# Gripping a tyrosine-and-glycine loop on a phage tail protein

Some protein surfaces offer a binder one obvious greasy pocket. This one offers a mixture: two neighboring tyrosines in a loop rich in glycine, a run of threonines, and strands carrying both positive and negative charges. A binder has to cover the aromatic rings, satisfy the polar backbone and avoid placing the wrong charge beside a charged neighbor, all at once.

The target is a phage tail protein from Enterobacteriaceae, and the binder is an antibody Fv, a heavy-chain and a light-chain variable domain. Every structure and every outcome below was computed; nothing here has been measured in a lab, and whether any of these designs binds is unknown.

Target: MAWGIQTWDANGNANNYGINPVNVVGTFRLNKNQITGDYKFTVPLGCKLDVMPVSLNFAFDTTARRRFVISGGTVSVKDGAGYYGVDADQASEVFCLVIAVRV

Starting design: VH: EVQLVESGGGLVQPGGSLRLSCAASGFDIYYSVTHWVRQAPGKGLEWVASIPPPVGETSYADSVKGRFTISADTSKNTAYLQMNSLRAEDTAVYYCARIGPSDDDDDDSELKYYWGQGTLVTVSS VL: DIQMTQSPSSLSASVGDRVTITCRASQSIDDALAWYQQKPGSAPSLLIYSASTLGSGVPSRFSGSRSGTDFTLTISSLQPEDFATYYCQQRLSTPIWTFGQGTKVEIK

Backbone model:
Amino acid sequence: MAWGIQTWDANGNANNYGINPVNVVGTFRLNKNQITGDYKFTVPLGCKLDVMPVSLNFAFDTTARRRFVISGGTVSVKDGAGYYGVDADQASEVFCLVIAVRV
Amino acid sequence: EVQLVESGGGLVQPGGSLRLSCAASGFDIYYSVTHWVRQAPGKGLEWVASIPPPVGETSYADSVKGRFTISADTSKNTAYLQMNSLRAEDTAVYYCARIGPSDDDDDDSELKYYWGQGTLVTVSS
Amino acid sequence: DIQMTQSPSSLSASVGDRVTITCRASQSIDDALAWYQQKPGSAPSLLIYSASTLGSGVPSRFSGSRSGTDFTLTISSLQPEDFATYYCQQRLSTPIWTFGQGTKVEIK
Repeated sequence: MAWGIQTWDANGNANNYGINPVNVVGTFRLNKNQITGDYKFTVPLGCKLDVMPVSLNFAFDTTARRRFVISGGTVSVKDGAGYYGVDADQASEVFCLVIAVRV
Repeated sequence: EVQLVESGGGLVQPGGSLRLSCAASGFDIYYSVTHWVRQAPGKGLEWVASIPPPVGETSYADSVKGRFTISADTSKNTAYLQMNSLRAEDTAVYYCARIGPSDDDDDDSELKYYWGQGTLVTVSS
Repeated sequence: DIQMTQSPSSLSASVGDRVTITCRASQSIDDALAWYQQKPGSAPSLLIYSASTLGSGVPSRFSGSRSGTDFTLTISSLQPEDFATYYCQQRLSTPIWTFGQGTKVEIK
């Protein structure tokens, strides 16, 4: 399922000029404090994967950290301990969208 | 090479103060959590305190809250443990430790564990 | 807070024996567990990280495994240099660490 915004003019013709919709190729969910996991997806021709975690609640009491490593069609969840300021997130409960981005 | 070197231990009377230093080389403490861990003679390892990078909150074991303060000077790549109101039960070897990424970015899945050699603090009359 | 319950507190074994040491976490820590060896007068030395990954330069007779919140350190064939105290450590709750109380392994 792709997500994005579709707009139309008064005649019903699409007019999304300058909007590039992204394709969601899959989803997965991570539990609070989860710091491992491998999630595999089909990569569309000419694309690479990215991941968009979306918070499922407002529990800010975890100190555990996780990071994502993407290799080909695999999104890996890895321990983020000691990764501050750059590549790691709190290990909160999240719903992750996996999106295809043109290369 | 990553190194952590503790200094500042010694003999002090109860109620006294000491400041321990943990000098880091081979990585930038701005991007990692520095921990202090102590071991009383004949006892196990006890976590004492930690300081994350500038945006994070310091944390302390209940046994030292209100008496010890952990801090860092990123320009000197050094963390500190200020120990006040020292008690006999604070006698221990104090280690600094870090978990963080390797400087070899090609293997970003690997976490590295670093410990200093320890510095002895003796609190006795 | 995450509690680590390590057992046994001590054990005696002969050279060549298979030795197992366990730690149980009070809640899930995923694979965020390390095992250390400590000899008298020395700093702890890393054996296993991420529950089952062997540290650099560590002999292959050491191994780690996980089943849920139960973690096991195994020495497949005990050597004379393996008498030491062993600690487990959780680090899921950064910046807070928790150690097991230790297991002293004695030869004989």

Residues are numbered sequentially along each chain as shown, not by an antibody scheme.

In the starting model, heavy-chain V33, P52 and P53 pack on target Y84, while heavy-chain P101 and L111 reach target Y83. Light-chain R91 forms a salt bridge with target D79, and light-chain L92, T94 and P95 cover the stretch from N33 to T63. Each step below makes one or more mutations in the best design so far, called the baseline.

## The light-chain third loop at T63

The first step is light-chain P95I. The predicted effect is positive, and I95 joins the baseline. P95 packs on target T63, and I95 does the same. Nearby, light-chain S93 gains a hydrogen bond to T63. A plausible reason is that isoleucine stays nonpolar but is more flexible than proline's ring, so the loop can settle better against the threonine.

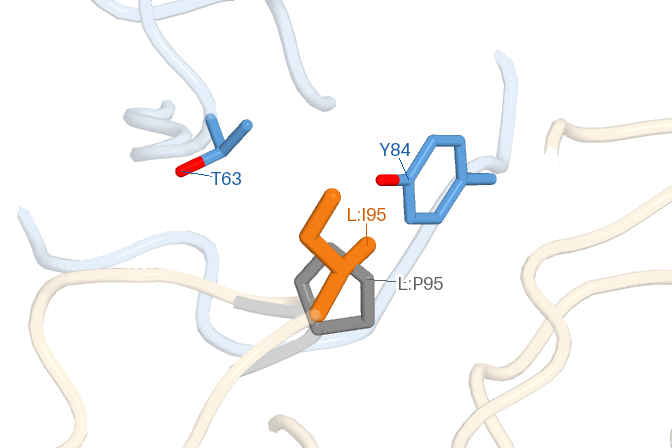
Close-up of light-chain P95I, with the old side chain in gray, the new one in orange and target residues T63 and Y84 in blue. Dashes in these pictures mark polar contacts in a single prediction; a bond that most other predictions lack is treated as absent in the text.

## The heavy-chain loops at R67 and Y83

Next comes heavy-chain D108E, in the third loop. It ranks level with the baseline, which stays unchanged. D108 holds target R67 through a backbone hydrogen bond, and E108 keeps that bond. Since the side chain doesn't make this contact, and the negative charge is preserved, a neutral result is unsurprising.

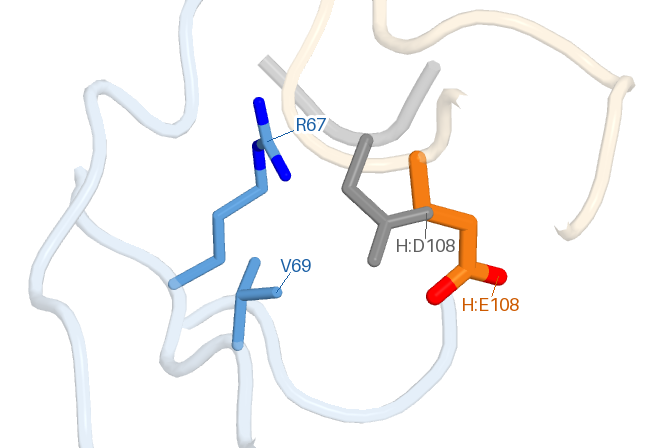
Close-up of heavy-chain D108E beside target residues R67 and V69.

The following step is heavy-chain S32Y, in the first loop. This variant is a better predicted binder and becomes the baseline. S32 has only slight contact with target G82, whereas Y32 packs on target Y83. Elsewhere, heavy-chain P101 now packs on target G80, and S109 hydrogen-bonds to target K78. The likely gain is a large aromatic side chain covering another aromatic one, where serine had little to offer.

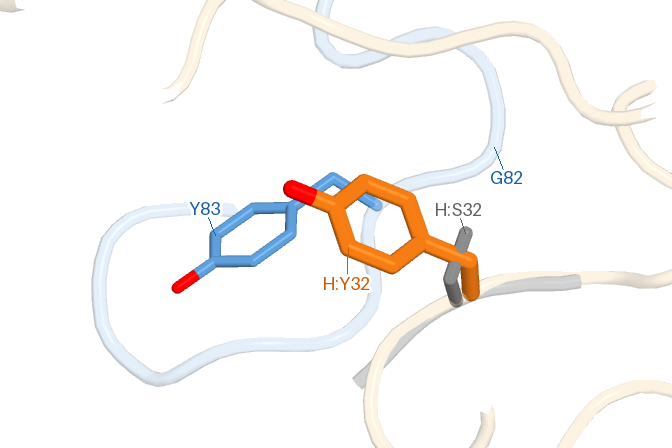
Close-up of heavy-chain S32Y beside target residues G82 and Y83.

## Both third loops, from K78 to T63

Three mutations now arrive together: heavy-chain Y30E and S102D, with light-chain S93Y. The combination makes no clear predicted difference, so the baseline holds. Neither heavy-chain position has a steady target contact before or after. Light-chain S93 gives up its hydrogen bond to T63, and Y93 packs on that threonine instead. Other contacts shift both ways: heavy-chain D103 gains packing on Y83, while Y31 loses its own, and the P101 and S109 contacts with G80 and K78 disappear. The step can't say how any one mutation would fare alone.

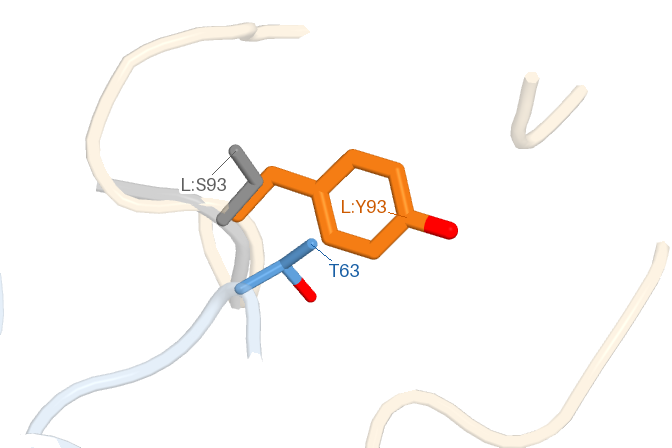
Close-up of light-chain S93Y beside target residue T63.

Heavy-chain S109G tests the contact with K78. It ranks about the same as the baseline, which is kept. S109 hydrogen-bonds to K78; G109, with no side chain to offer, only grazes K78 and R67. Heavy-chain D108 also loses its backbone bond to R67 and its packing on target V69. Those losses would suggest a penalty, yet none is predicted, and the contacts don't explain why.

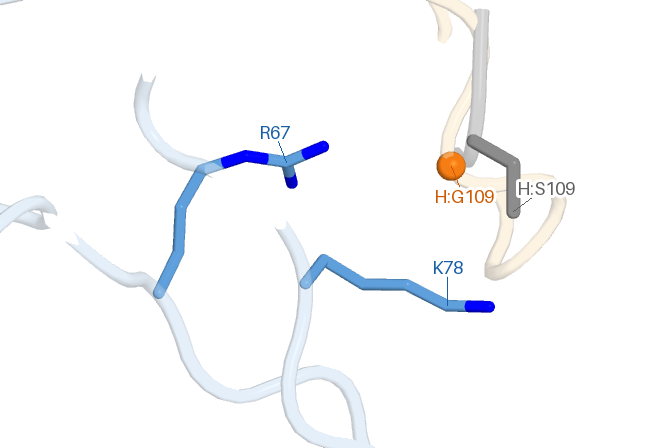
Close-up of heavy-chain S109G beside target residues R67 and K78.

Light-chain S93Y returns, this time alone. Its predicted effect is neutral, and the baseline remains. As before, a hydrogen bond to T63 is exchanged for packing on T63. Heavy-chain V55 gains packing on Y84, and light-chain D31 no longer sits close to the like-charged target D79. Our inference is that tyrosine's larger surface roughly pays for the lost polar contact.

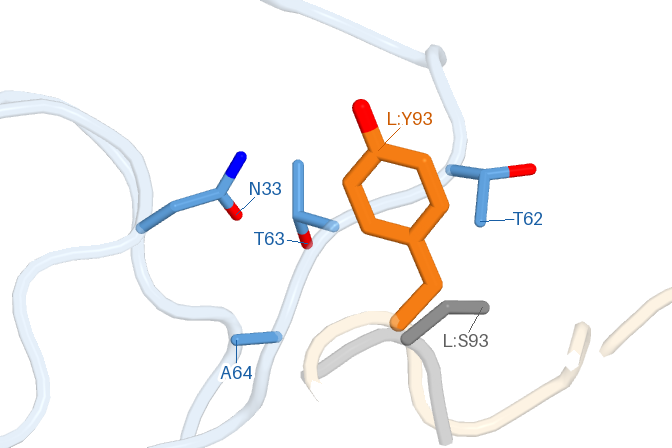
Close-up of light-chain S93Y beside target residues N33, T62, T63 and A64.

Heavy-chain P101D places an acid near target R67. It is a poorer predicted binder, so P101 stays. The proline packs on R67, G80 and Y83; the aspartate keeps only light contact with R67 and Y83, and forms no salt bridge. Contacts from D108 to V69 and from S109 to K78 go too. Probably the small charged side chain can't replace proline's nonpolar cover.

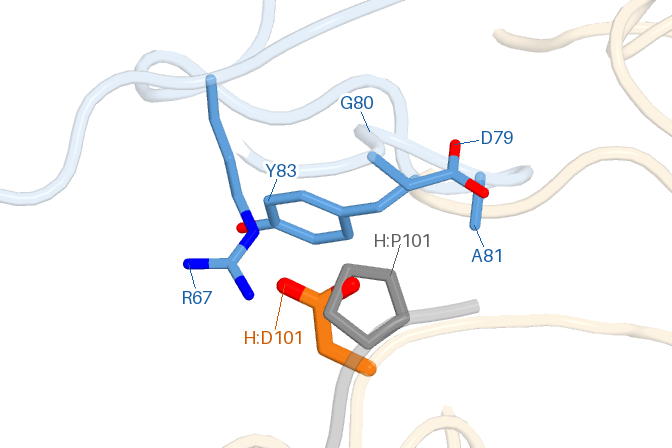
Close-up of heavy-chain P101D beside target residues R67, D79, G80, A81 and Y83.

Another triple follows: heavy-chain I99L and L111D with light-chain T94D. It ranks far lower, and the baseline is untouched. I99 loses a backbone-to-backbone hydrogen bond with target G82. D111 gains a salt bridge with R67, but sits close to D79, which carries the same charge. T94 had bonded to T63 through both its backbone and its side chain, hydrogen-bonded to Y84 and packed on target R65; D94 keeps only its packing on target A81 and G82. The broad loss of polar contacts may drive the drop, though the blame can't be divided among the three.

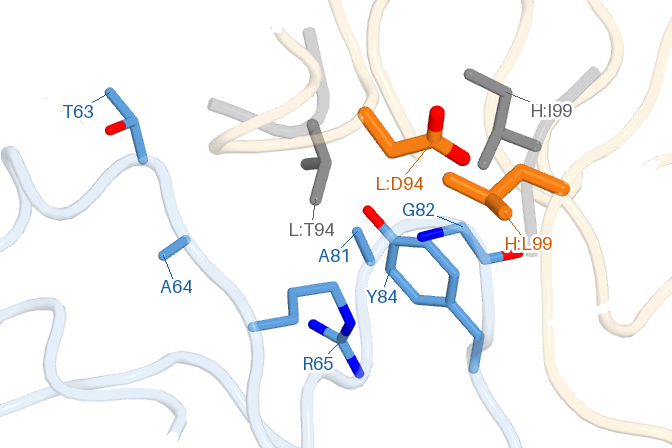
Close-up of light-chain T94D and heavy-chain I99L beside target residues T63, A64, R65, A81, G82 and Y84.

## The first loops, at Y83 and I35

Heavy-chain Y31T trims a tyrosine to a much smaller side chain. The predicted ranking barely moves, and the baseline keeps Y31. Both residues pack on Y83, and both make a backbone-to-backbone hydrogen bond with Y84. With those contacts intact, the aromatic ring seems to add little here.

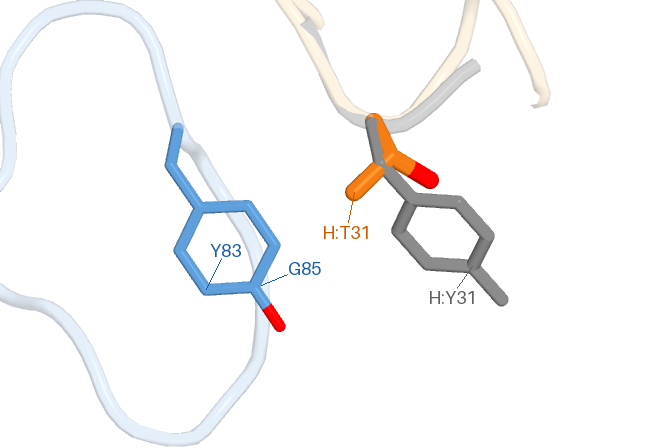
Close-up of heavy-chain Y31T beside target residues Y83 and G85.

The next step joins heavy-chain E57D with light-chain A32F and S93Y. The trio ranks higher, and all three mutations enter the baseline. E57 lacks a steady target contact, and so does D57. A32 merely brushes target I35 and D79, while F32 packs on I35 and A64. Y93 packs on T62 and T63 in place of the serine's hydrogen bond. Light-chain L92 gains a backbone-to-backbone hydrogen bond with A64, although light-chain D30 loses its contacts with I35. Since S93Y alone was neutral, the new nonpolar cover from F32 is a reasonable candidate for the gain, but A32F was never tested by itself.

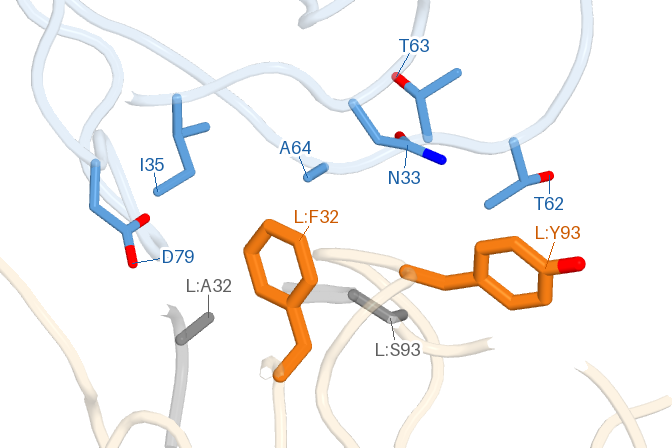
Close-up of light-chain A32F and S93Y beside target residues N33, I35, T62, T63, A64 and D79.

Heavy-chain Y31I and Y32H now combine with light-chain R91E. The predicted effect is strongly negative, and the baseline carries on without them. In the baseline, Y31 packs on Y83 and G85, Y32 packs on Y83, and R91 forms its salt bridge with D79. The model doesn't place the variant reliably, so its new contacts can't be read. One suspect is R91E, which would set a negative charge against D79, but the three changes weren't separated.

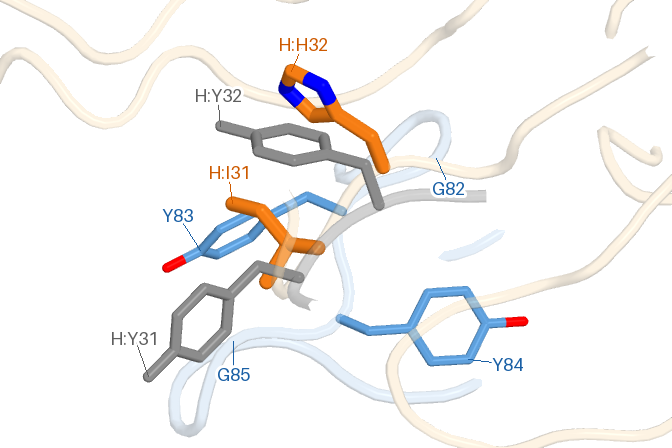
Close-up of heavy-chain Y31I and Y32H, with the variant laid onto the earlier design's pose, beside target residues G82, Y83, Y84 and G85.

## Across the glycine-rich loop

Heavy-chain P53G and I99W come with light-chain T94M. This set is a far poorer predicted binder and is not carried forward. G53 drops the packing on Y84. W99 packs on A81 but loses the backbone bond with G82. M94 packs on R65 and Y84, yet gives up the hydrogen bonds that T94 makes to the backbone of T63 and R65. Methionine's nonpolar side chain can't replace those bonds, which may be part of the problem.

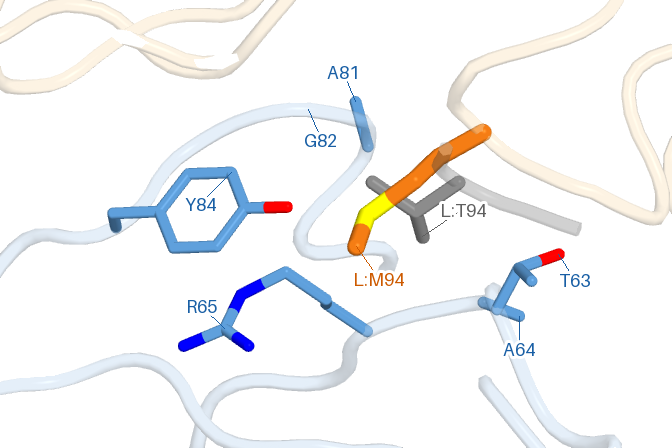
Close-up of light-chain T94M beside target residues T63, A64, R65, A81, G82 and Y84.

Heavy-chain G100Y is then paired with light-chain L92F and I95V. The variant ranks far below the baseline, which stands. Y100 makes only slight contact with A81, much as G100 did. F92 keeps both the packing on N33 and the backbone bond with A64. V95, one carbon shorter than isoleucine, loses its packing on T62. Heavy-chain Y31 and L111 also lose contacts with G85 and A81. These changes look too modest to account for so large a drop.

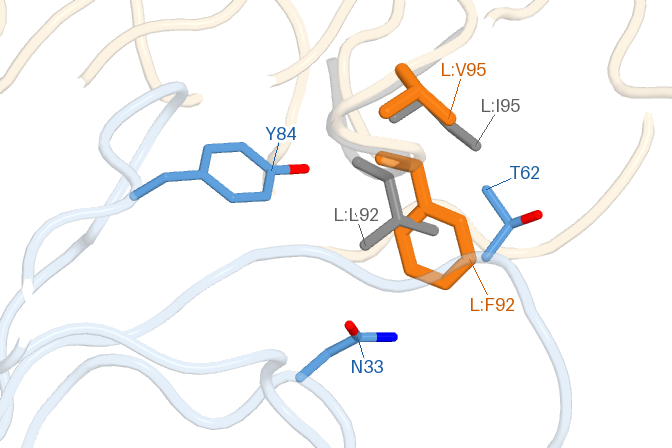
Close-up of light-chain L92F and I95V beside target residues N33, T62 and Y84.

## The heavy chain at Y83, Y84 and K78

Heavy-chain Y32N revisits the first loop. The predicted effect is negative, so Y32 remains. Y32 packs on Y83, while N32 only skims Y83 and G82. P101 loses G80, S109 loses K78, and light-chain L92 loses N33. A small polar side chain is presumably a weak substitute for an aromatic ring against Y83.

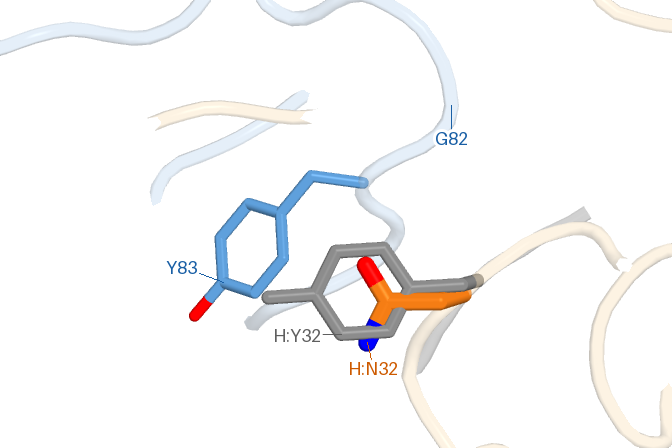
Close-up of heavy-chain Y32N beside target residues G82 and Y83.

Heavy-chain V33R puts a long, charged side chain against Y84. It scores no real predicted change, and V33 is retained. The backbone bond with G82 survives, as does packing on Y84, and R33 adds a hydrogen bond to Y84. Against that, light-chain T94 loses its side-chain bond to the backbone of T63. Gains and losses may simply offset.

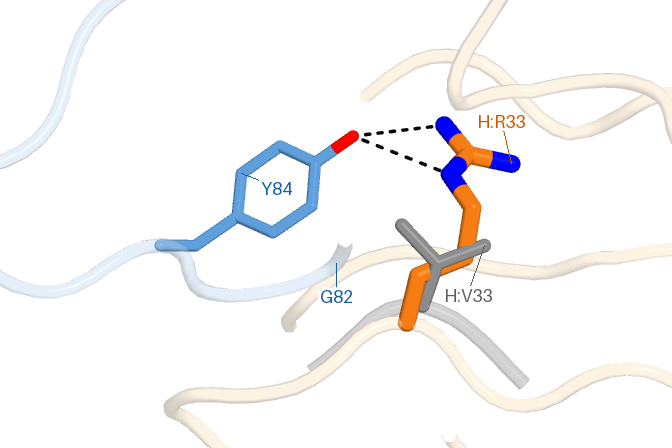
Close-up of heavy-chain V33R beside target residues G82 and Y84.

Heavy-chain S109A removes the serine's hydroxyl. It is on par with the baseline in the predictions, and S109 is kept. The hydrogen bond to K78 goes, leaving A109 in light contact with K78 and R67. As with S109G, this bond appears to matter little to the predicted ranking.

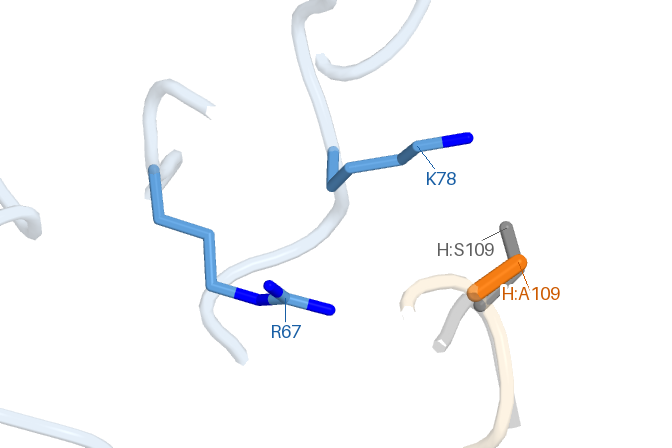
Close-up of heavy-chain S109A beside target residues R67 and K78.

The best design overall is therefore the baseline from the A32F step, carrying heavy-chain S32Y and E57D with light-chain A32F, S93Y and P95I. It ranks far higher than the starting design, in prediction only.

Final design: VH: EVQLVESGGGLVQPGGSLRLSCAASGFDIYYYVTHWVRQAPGKGLEWVASIPPPVGDTSYADSVKGRFTISADTSKNTAYLQMNSLRAEDTAVYYCARIGPSDDDDDDSELKYYWGQGTLVTVSS VL: DIQMTQSPSSLSASVGDRVTITCRASQSIDDFLAWYQQKPGSAPSLLIYSASTLGSGVPSRFSGSRSGTDFTLTISSLQPEDFATYYCQQRLYTIIWTFGQGTKVEIK

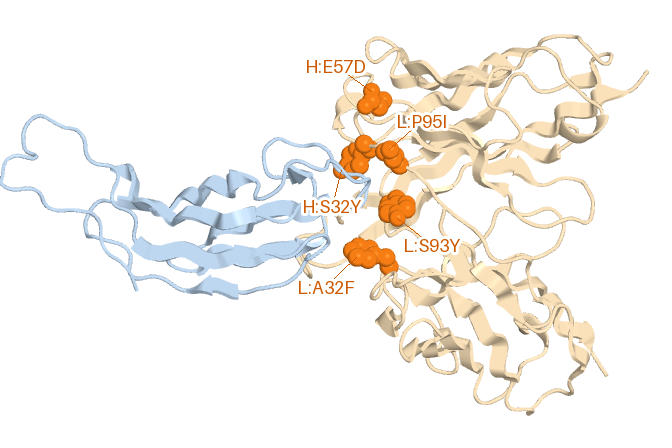
The whole final complex, with the target in pale blue, the binder in pale orange and the side chains that differ from the start as orange spheres.

## What this target wants from a binder

The predictions favor an aromatic side chain at heavy-chain position 32 to cover Y83: tyrosine improves on serine, and asparagine gives ground. At heavy-chain 101 they favor proline's compact nonpolar surface over aspartate, even with R67 nearby.

On the light chain, they favor isoleucine over proline at 95. Phenylalanine at 32 looks promising against I35 and A64, with the caution that it came in company. Position 93 accepts serine or tyrosine.

Several positions look forgiving. Heavy-chain 109 tolerates glycine or alanine, 31 tolerates threonine, 33 tolerates arginine, and 108 tolerates glutamate.

Light-chain T94 and R91 deserve care. T94 bonds to the target's backbone, and R91 pairs with D79; the sets that replaced them fell sharply, though always alongside other mutations. The same doubt covers heavy-chain P53, I99 and L111. The prudent reading is to keep the hydrogen bonds at T63, avoid adding negative charge beside D79, and keep nonpolar and aromatic cover over the two tyrosines.